Mutating a minibinder against a 4Fe-4S Mo/W bis-MGD-type domain-containing protein

The starting design is a helical minibinder of 92 residues that rests its third and sixth helices against a bacterial 4Fe-4S Mo/W bis-MGD-type domain-containing protein, possibly represented here by a single domain. All structures and effects on binding are computed, not measured.

Target sequence: MEKRDLTCIGCPLGCQITVTMENGEVTDVKGNTCPRGDKYAREEVTNPTRVVTSIVKVEGGNLAAVSVKTKDVIPKGKIFDILDEIKPVVVKAPVKIGDVIVPNVAGTGVDVIATKNIQAV

Starting design: GIEEIYDLLEQEKFDEARELAERLLKEVSEDDEPARNRLHGIVLTLEAFDPEELRKMGAEKLIEMFREFPDDHEKFVEKLQDEFERFMRENN

Structure prediction before any mutation:
Amino acid sequence: MEKRDLTCIGCPLGCQITVTMENGEVTDVKGNTCPRGDKYAREEVTNPTRVVTSIVKVEGGNLAAVSVKTKDVIPKGKIFDILDEIKPVVVKAPVKIGDVIVPNVAGTGVDVIATKNIQAV
Amino acid sequence: GIEEIYDLLEQEKFDEARELAERLLKEVSEDDEPARNRLHGIVLTLEAFDPEELRKMGAEKLIEMFREFPDDHEKFVEKLQDEFERFMRENN
Repeated sequence: MEKRDLTCIGCPLGCQITVTMENGEVTDVKGNTCPRGDKYAREEVTNPTRVVTSIVKVEGGNLAAVSVKTKDVIPKGKIFDILDEIKPVVVKAPVKIGDVIVPNVAGTGVDVIATKNIQAV
Repeated sequence: GIEEIYDLLEQEKFDEARELAERLLKEVSEDDEPARNRLHGIVLTLEAFDPEELRKMGAEKLIEMFREFPDDHEKFVEKLQDEFERFMRENN
């Protein structure tokens, strides 16, 4: 038996939720005050999501690469599809924080954005 | 210098290590490409991952990775991408 503690982001109340699992399956959800909290907790423990972080080559910049990340979470199972799509990308300086580097990466509906400014040289 | 960055990483003082690397990157000669690549790689790595991810990777692995960065700037980016991908496989 495994328990996970979460804070619900499905409504303004921010309920503190405890999820009980056995053999990888959810057996109980406590602490939610609405059905959205129950759904959120079950999805988080069974359908984990991540932010993907990587590096993209920059041409013409004061630095040769820029850090990038997915703007929001993506399904954990998509991480390597996303990294494969990012790897061949080359951008030209200048780069500004927030620039969309790969739109709708791996069909997730989430953009990959730059997280650092790179000046042109 | 750079050994001070490694000492900070061993102490898990990641923000301080990044700030020192940024300062050294501004001070190093523009002609010293190996030093610039190594410092740039350190800054990029420490900015890209949060402290928990850096702790999982571990100071010893981080330092080993940084010491092995190629002098060739065209291959430095490929090396860094490969290391990020390897980290993601090992920790996800």

On binder helix 3, Arg36 and His40 hydrogen-bond to the target backbone at Asn62 and Ala65, Leu44 lies against target Ile55 and Ser67, and Glu47 forms a salt bridge with target Lys116. On helix 6, Leu80, Gln81 and Phe84 gather around target Ile55, while Met88 meets a hydrophobic patch of target Ile79, Phe80 and Leu83. Binder Asp82 and Glu85 pair with target Lys87, although Glu85 also sits near the like charge of target Asp84.

Each round mutates the binder and compares it with the reference, the best design so far.

Q: What does Leu25Met + Gln81Leu do in round 1?

A: Predicted affinity falls, and the starting design stays the reference. Met25 rests more fully on target Leu63 than leucine does. Leu81 still touches target Ile55, but it lacks the amide with which Gln81 hydrogen-bonds to the backbone of target Ile55 and Lys87. The loss at 81 may outweigh the gain at 25.

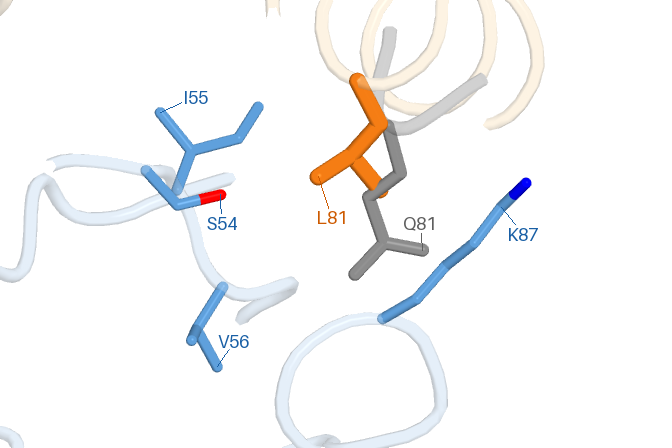
Gln81Leu beside target Ile55 and Lys87, with the old side chain gray, the new one orange and target residues blue. These views use one predicted model apiece and draw its polar contacts as dashes; the text follows the consensus of the predictions, so the two can differ.

Q: How does Lys26Ser + Arg36Lys fare in round 2?

A: It is predicted to bind better and becomes the reference. Lys36 makes the same hydrogen bond to the backbone of target Asn62 as arginine, and position 26, on helix 2, has no lasting contact with either side chain. Binder Met88 even loses touch with target Ile79, so the contacts do not explain the gain.

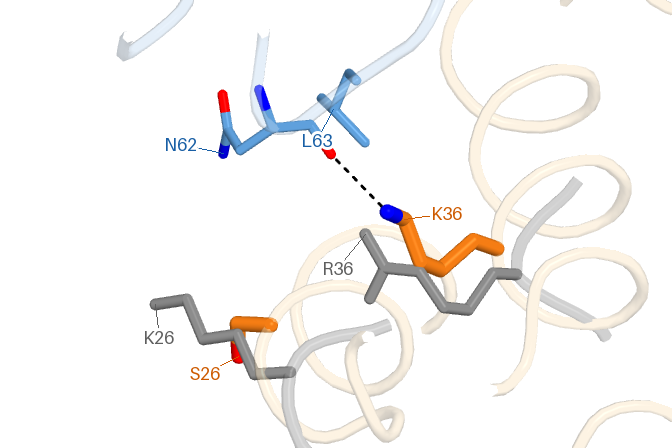
Lys26Ser + Arg36Lys, with target Asn62 and Leu63.

Q: Round 3 tries Gln81Ile. What follows?

A: The design ranks worse and is set aside. Isoleucine keeps the contact with target Ile55 but gives up the backbone hydrogen bonds and the packing against target Lys87. The bonds from binder Lys36 to target Asn62 and from binder Asn92 to target Arg50 also disappear. A branched hydrocarbon seems a poor match for a site lined partly by polar backbone.

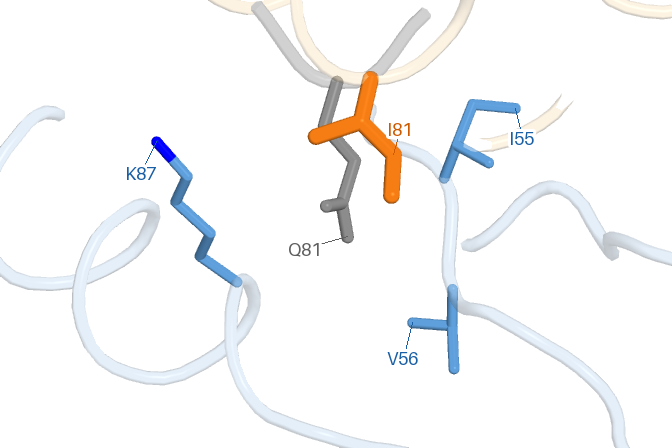
Gln81Ile next to target Ile55, Val56 and Lys87.

Q: And Gln81Thr, in round 4?

A: Predicted affinity falls sharply, so Gln81 stays. Threonine is polar but short, and only grazes target Ile55 and Lys87. The neighboring binder Asp82 loses its salt bridge to target Lys87 as well. Polarity apparently achieves little here without reach.

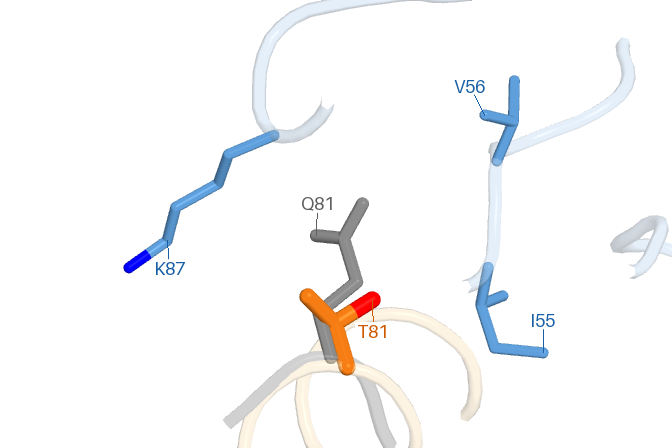
Gln81Thr with target Ile55, Val56 and Lys87.

Q: Round 5 combines Lys36Arg + Gln81Ile. How does it compare?

A: It ranks far worse, and the reference holds. Arg36 keeps the bond to target Asn62, while Ile81 touches target Ile55 and Lys87 without glutamine's hydrogen bonds. The drop exceeds that for Gln81Ile alone, suggesting that lysine suits position 36 better than arginine, at least in this background.

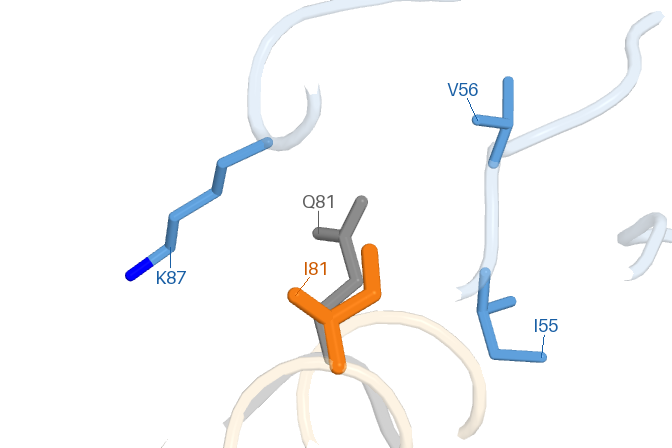
Gln81Ile and the nearby target Ile55, Val56 and Lys87.

Q: What is the effect of Glu68Asp in round 6?

A: Predicted affinity is essentially unchanged, and the mutation is not kept. Neither side chain at this position on helix 5 engages the target, and the swap shortens the residue while preserving its charge.

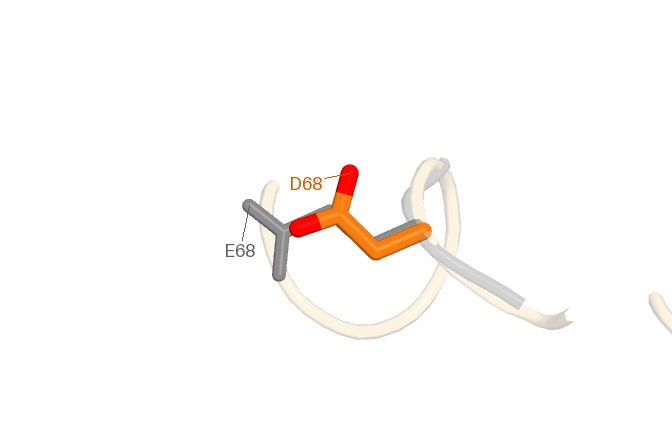
Glu68Asp, with no target residue near enough to draw.

Q: Where does Lys36Arg + Gln81Ile + Arg86Glu rank in round 7?

A: It ranks far worse than the reference and is dropped. Arg36 now fails to hold target Asn62, Ile81 retains only its contact with target Ile55, and binder Asn92 loses its hydrogen bonds to target Arg50 and Lys76. Position 86 stays clear of the target throughout. Since the other two mutations already fare badly together, Arg86Glu cannot be singled out.

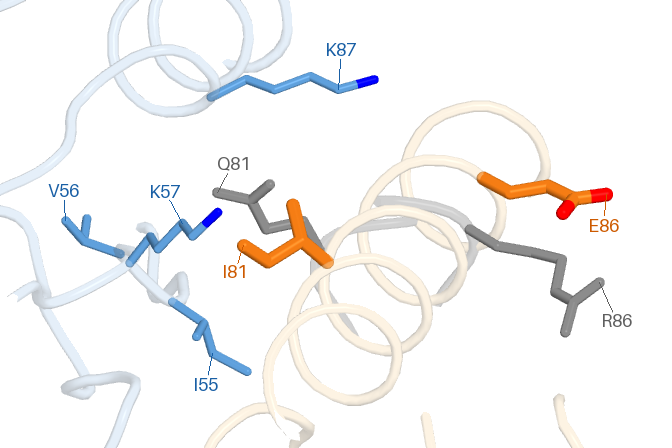
Gln81Ile + Arg86Glu, with target Ile55, Lys57 and Lys87.

Q: Round 8 makes Lys36Asn. What happens?

A: The mutation is computed to be unfavorable, so lysine remains. Asparagine loses the hydrogen bond to the backbone of target Asn62, probably because it is too short. Nearby contacts rearrange: binder His40 stops packing against target Ala65, and binder Leu44 trades target Ser67 for Ala65 and Lys116.

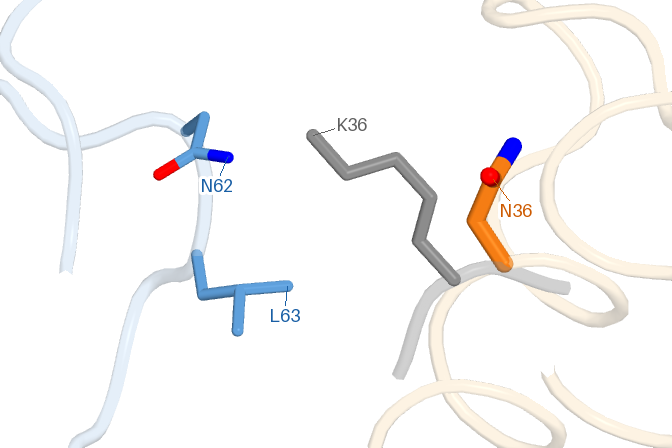
Lys36Asn near target Asn62 and Leu63.

Q: What does Glu83Leu do in round 9?

A: Predicted affinity rises, making this the new reference. Binder position 83 has no stable target contact before or after, so the effect appears indirect. Binder Phe84 gains contact with target Thr53, and binder Asn92 with target Arg50, while binder Leu44 leaves target Ile55 and Ser67 for Lys116. Leucine favors helices and may steady helix 6, but the contacts do not establish that.

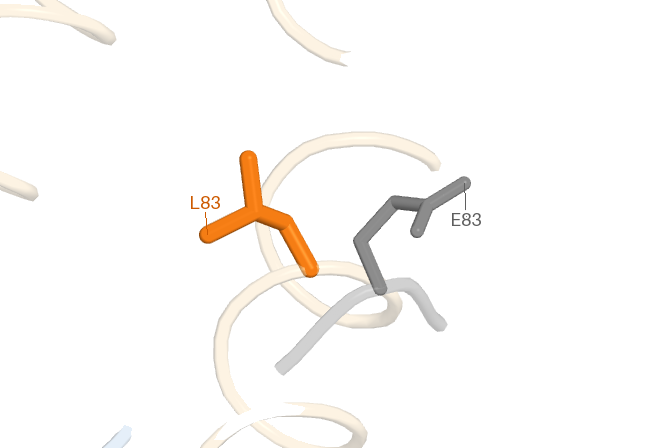
Glu83Leu, with no target residue within drawing distance.

Q: How does Arg89Met perform in round 10?

A: It ranks about level with the reference, and Arg89 is retained. Both side chains lean on target Phe80. That contact plausibly uses the nonpolar stem of arginine, which methionine can imitate.

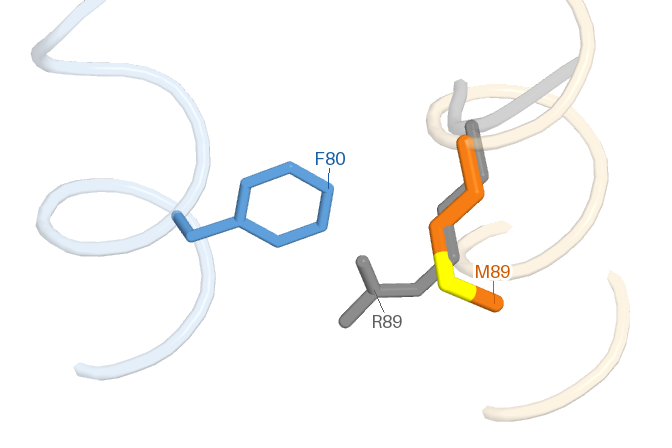
Arg89Met beside target Phe80.

Q: Round 11 introduces Leu44Tyr + Phe84Tyr + Arg89Leu. With what result?

A: The design is predicted to bind worse and is not kept. The binder shifts on the target, and Tyr44 lies against target Ile55, Leu63 and Ala65 instead of Lys116. Tyr84 gains a hydrogen bond to the backbone of target Thr53 and touches target Leu83, but leaves Ser54 and Ile55. Leu89 still meets target Phe80. Binder Lys36 loses its bond to target Asn62, so the bulkier tyrosines may win new contacts at the expense of established ones.

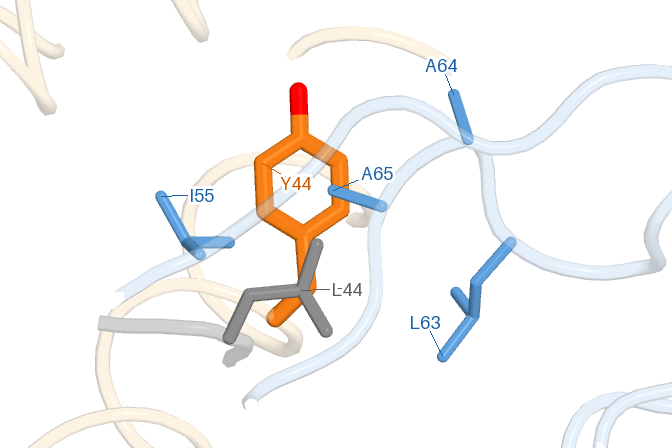
Leu44Tyr with target Ile55, Leu63, Ala64 and Ala65, the old binder overlaid on the new pose.

Q: What comes of Asn37Asp + Leu44Phe + Arg89Met in round 12?

A: It ranks far worse and is discarded. In the reference, Asn37 brushes target Ala64, Leu44 touches target Lys116 and Arg89 touches target Phe80. The mutant cannot be placed reliably on the target, so its contacts are unknown. Arg89Met alone is neutral, which points toward the new charge at 37, the ring at 44, or both.

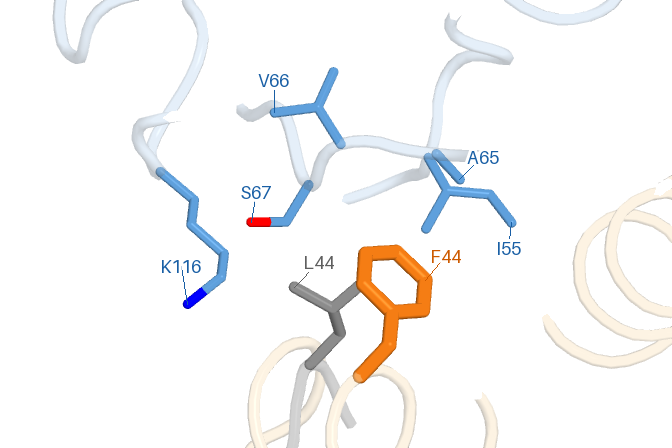
Leu44Phe with target Ile55, Ala65, Ser67 and Lys116.

Q: Round 13 tests Gln81Glu + Glu85Arg + Met88Trp. How does it rank?

A: It ranks better, and all three mutations enter the reference. Trp88 keeps methionine's contacts with target Val52, Ile79 and Leu83, spreads onto Arg50, Val51 and Phe80, and hydrogen-bonds to the backbone of target Thr53. An indole offers both a broad nonpolar face and an NH donor, which seems to suit a hydrophobic patch beside a strand.

Where Glu85 only skims the target, Arg85 lies on target Phe80 and Leu83, bonds to the latter's backbone and forms a salt bridge with target Asp84, though it comes near the positive Lys87. Glu81 lacks glutamine's backbone bonds but has the same reach, and rests against target Ile55 and Lys87. This round alone cannot divide the credit.

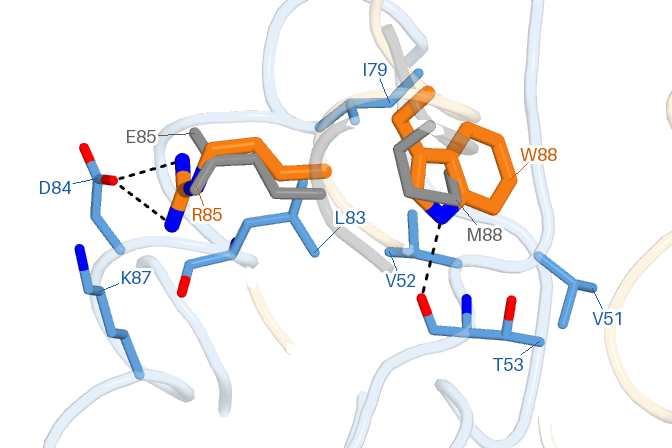
Glu85Arg + Met88Trp among target Val52, Thr53, Ile79, Leu83, Asp84 and Lys87.

Q: What does Lys36Ser + Glu81Asp do in round 14?

A: Predicted affinity falls steeply, and neither mutation is kept. Ser36 loses the bond to target Asn62. Asp81 forms a salt bridge with target Lys87 but no longer packs against it or Ile55, and binder Arg85 loses its contact with target Phe80 and its bond to target Leu83. Both new side chains are shorter, and a new ion pair apparently cannot make up for the lost reach.

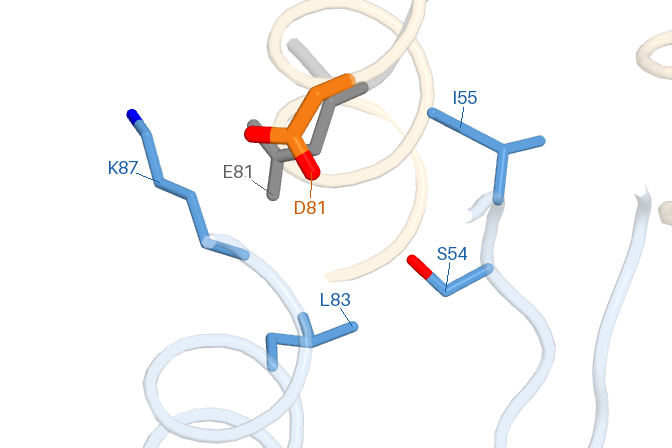
Glu81Asp with target Ser54, Ile55, Leu83 and Lys87.

Q: Round 15 exchanges two charges through Glu81Arg + Arg85Glu. What is the outcome?

A: The exchange is computed to be strongly unfavorable, leaving the reference in place. Arg81 bonds to the backbone of target Lys87 but abandons target Ile55. Glu85 makes only glancing contact with target Phe80 and Leu83 and cannot pair with target Asp84. Net charge is unchanged, so what seems to matter is where each side chain sits.

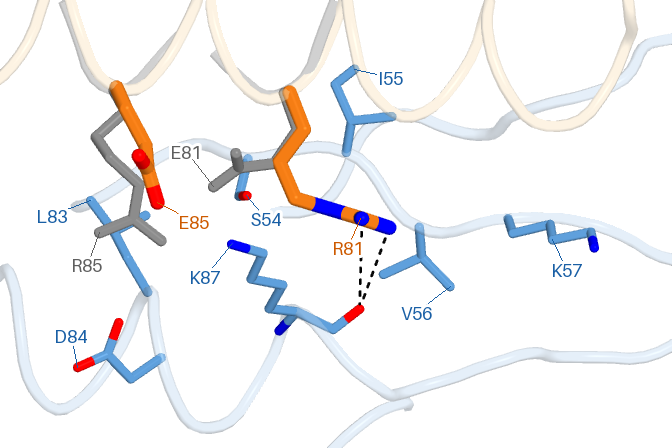
Glu81Arg + Arg85Glu beside target Ile55, Leu83, Asp84 and Lys87.

Q: How does Lys36Arg + Leu44Ala + Glu47Gln fare in round 16?

A: It is predicted to bind worse and is set aside. Arg36 keeps the bond to target Asn62 and adds contact with target Leu63. Ala44 loses leucine's light touch on target Ile55, Ala65 and Ser67, and neutral Gln47 loses the salt bridge to target Lys116. That bridge is a plausible cause, though any of the three mutations may contribute.

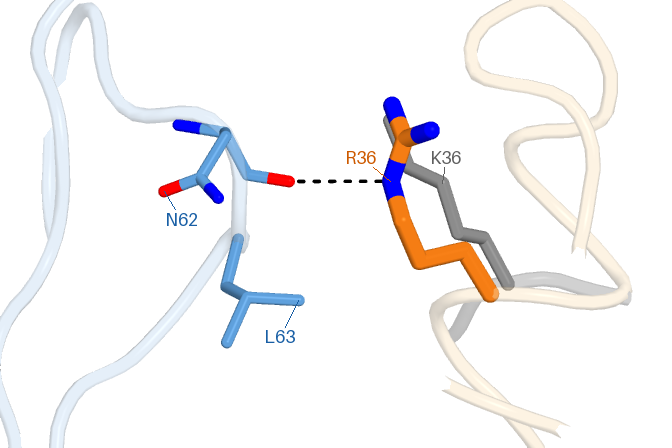
Lys36Arg alongside target Asn62 and Leu63.

Q: Round 17 makes Arg85Glu + Trp88Met. What happens?

A: Predicted affinity falls, so Arg85 and Trp88 stay. Glu85 gives up the salt bridge to target Asp84 and the backbone bond to target Leu83. Met88 covers only target Val52, Thr53 and Leu83, without tryptophan's hydrogen bond. Because Glu81 is present in both designs, the comparison supports Arg85 and Trp88 as a pair, without separating them.

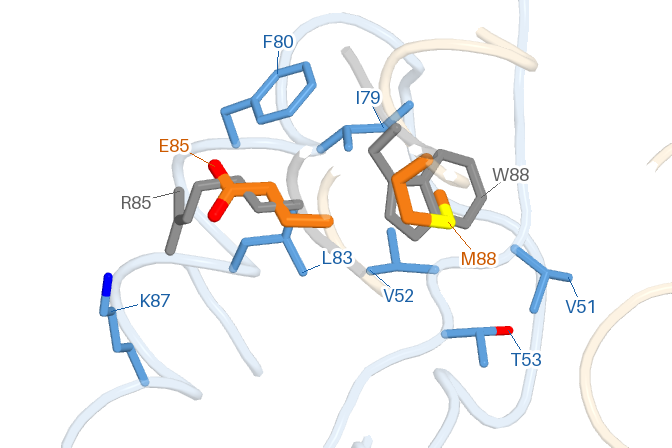
Arg85Glu + Trp88Met with target Val52, Thr53, Ile79, Phe80 and Leu83.

Q: What is the effect of Phe49Leu in round 18?

A: The design ranks far worse, and Phe49 is retained. Either side chain at this loop position only grazes target Thr53, and elsewhere binder His73 loses contact with target Ala64. These changes hardly explain so large a drop. The ring may help support the binder's own fold.

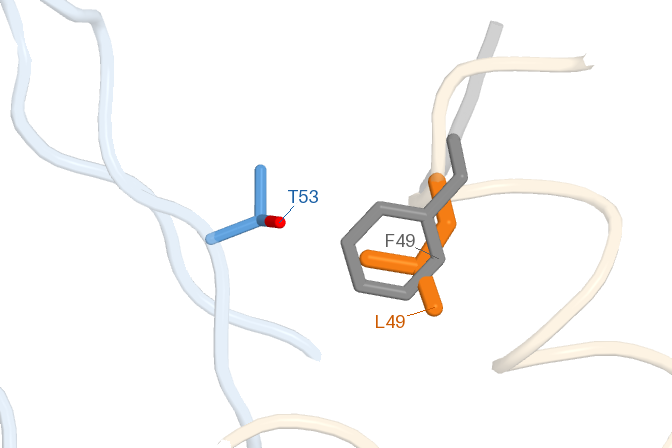
Phe49Leu near target Thr53.

The best design overall is that of round 13, which is predicted to bind far better than the start. It carries Lys26Ser + Arg36Lys + Gln81Glu + Glu83Leu + Glu85Arg + Met88Trp.

Final design: GIEEIYDLLEQEKFDEARELAERLLSEVSEDDEPAKNRLHGIVLTLEAFDPEELRKMGAEKLIEMFREFPDDHEKFVEKLEDLFRRFWRENN

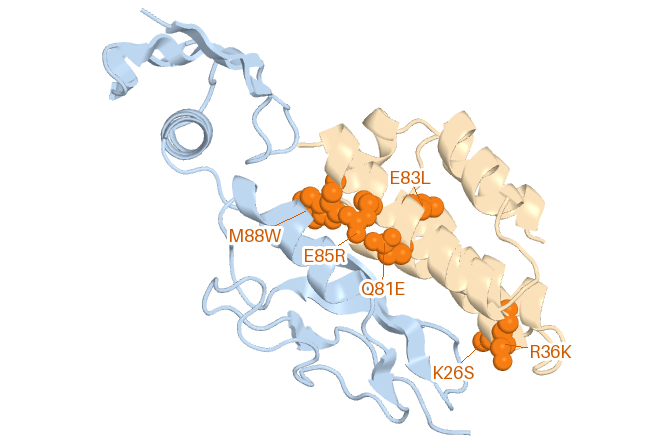
The final complex, with the target pale blue, the binder pale orange and side chains that differ from the start as orange spheres.

For this target, the predictions favor an interface carried mainly by binder helix 6. They prefer tryptophan at 88, covering the patch around target Val52, Ile79, Phe80 and Leu83, together with arginine at 85 facing target Asp84. Position 81 does best with the length and polar tip of glutamine or glutamate, spanning target Ile55 and Lys87. Binder Val77, Leu80 and Phe84 supply nonpolar packing along the target's strand and adjoining loop, and leucine is favored at binder position 83 despite making no steady contact.

Outside that helix, the predictions favor lysine at 36 reaching the backbone of target Asn62, leucine at 44, an acid at 47 opposite target Lys116, and phenylalanine at 49. They disfavor short side chains at 36, short or branched ones at 81, and leucine at 49. Designs with aromatic rings at 44 or exchanged charges at 81 and 85 also rank worse, although that evidence comes only from combined mutations.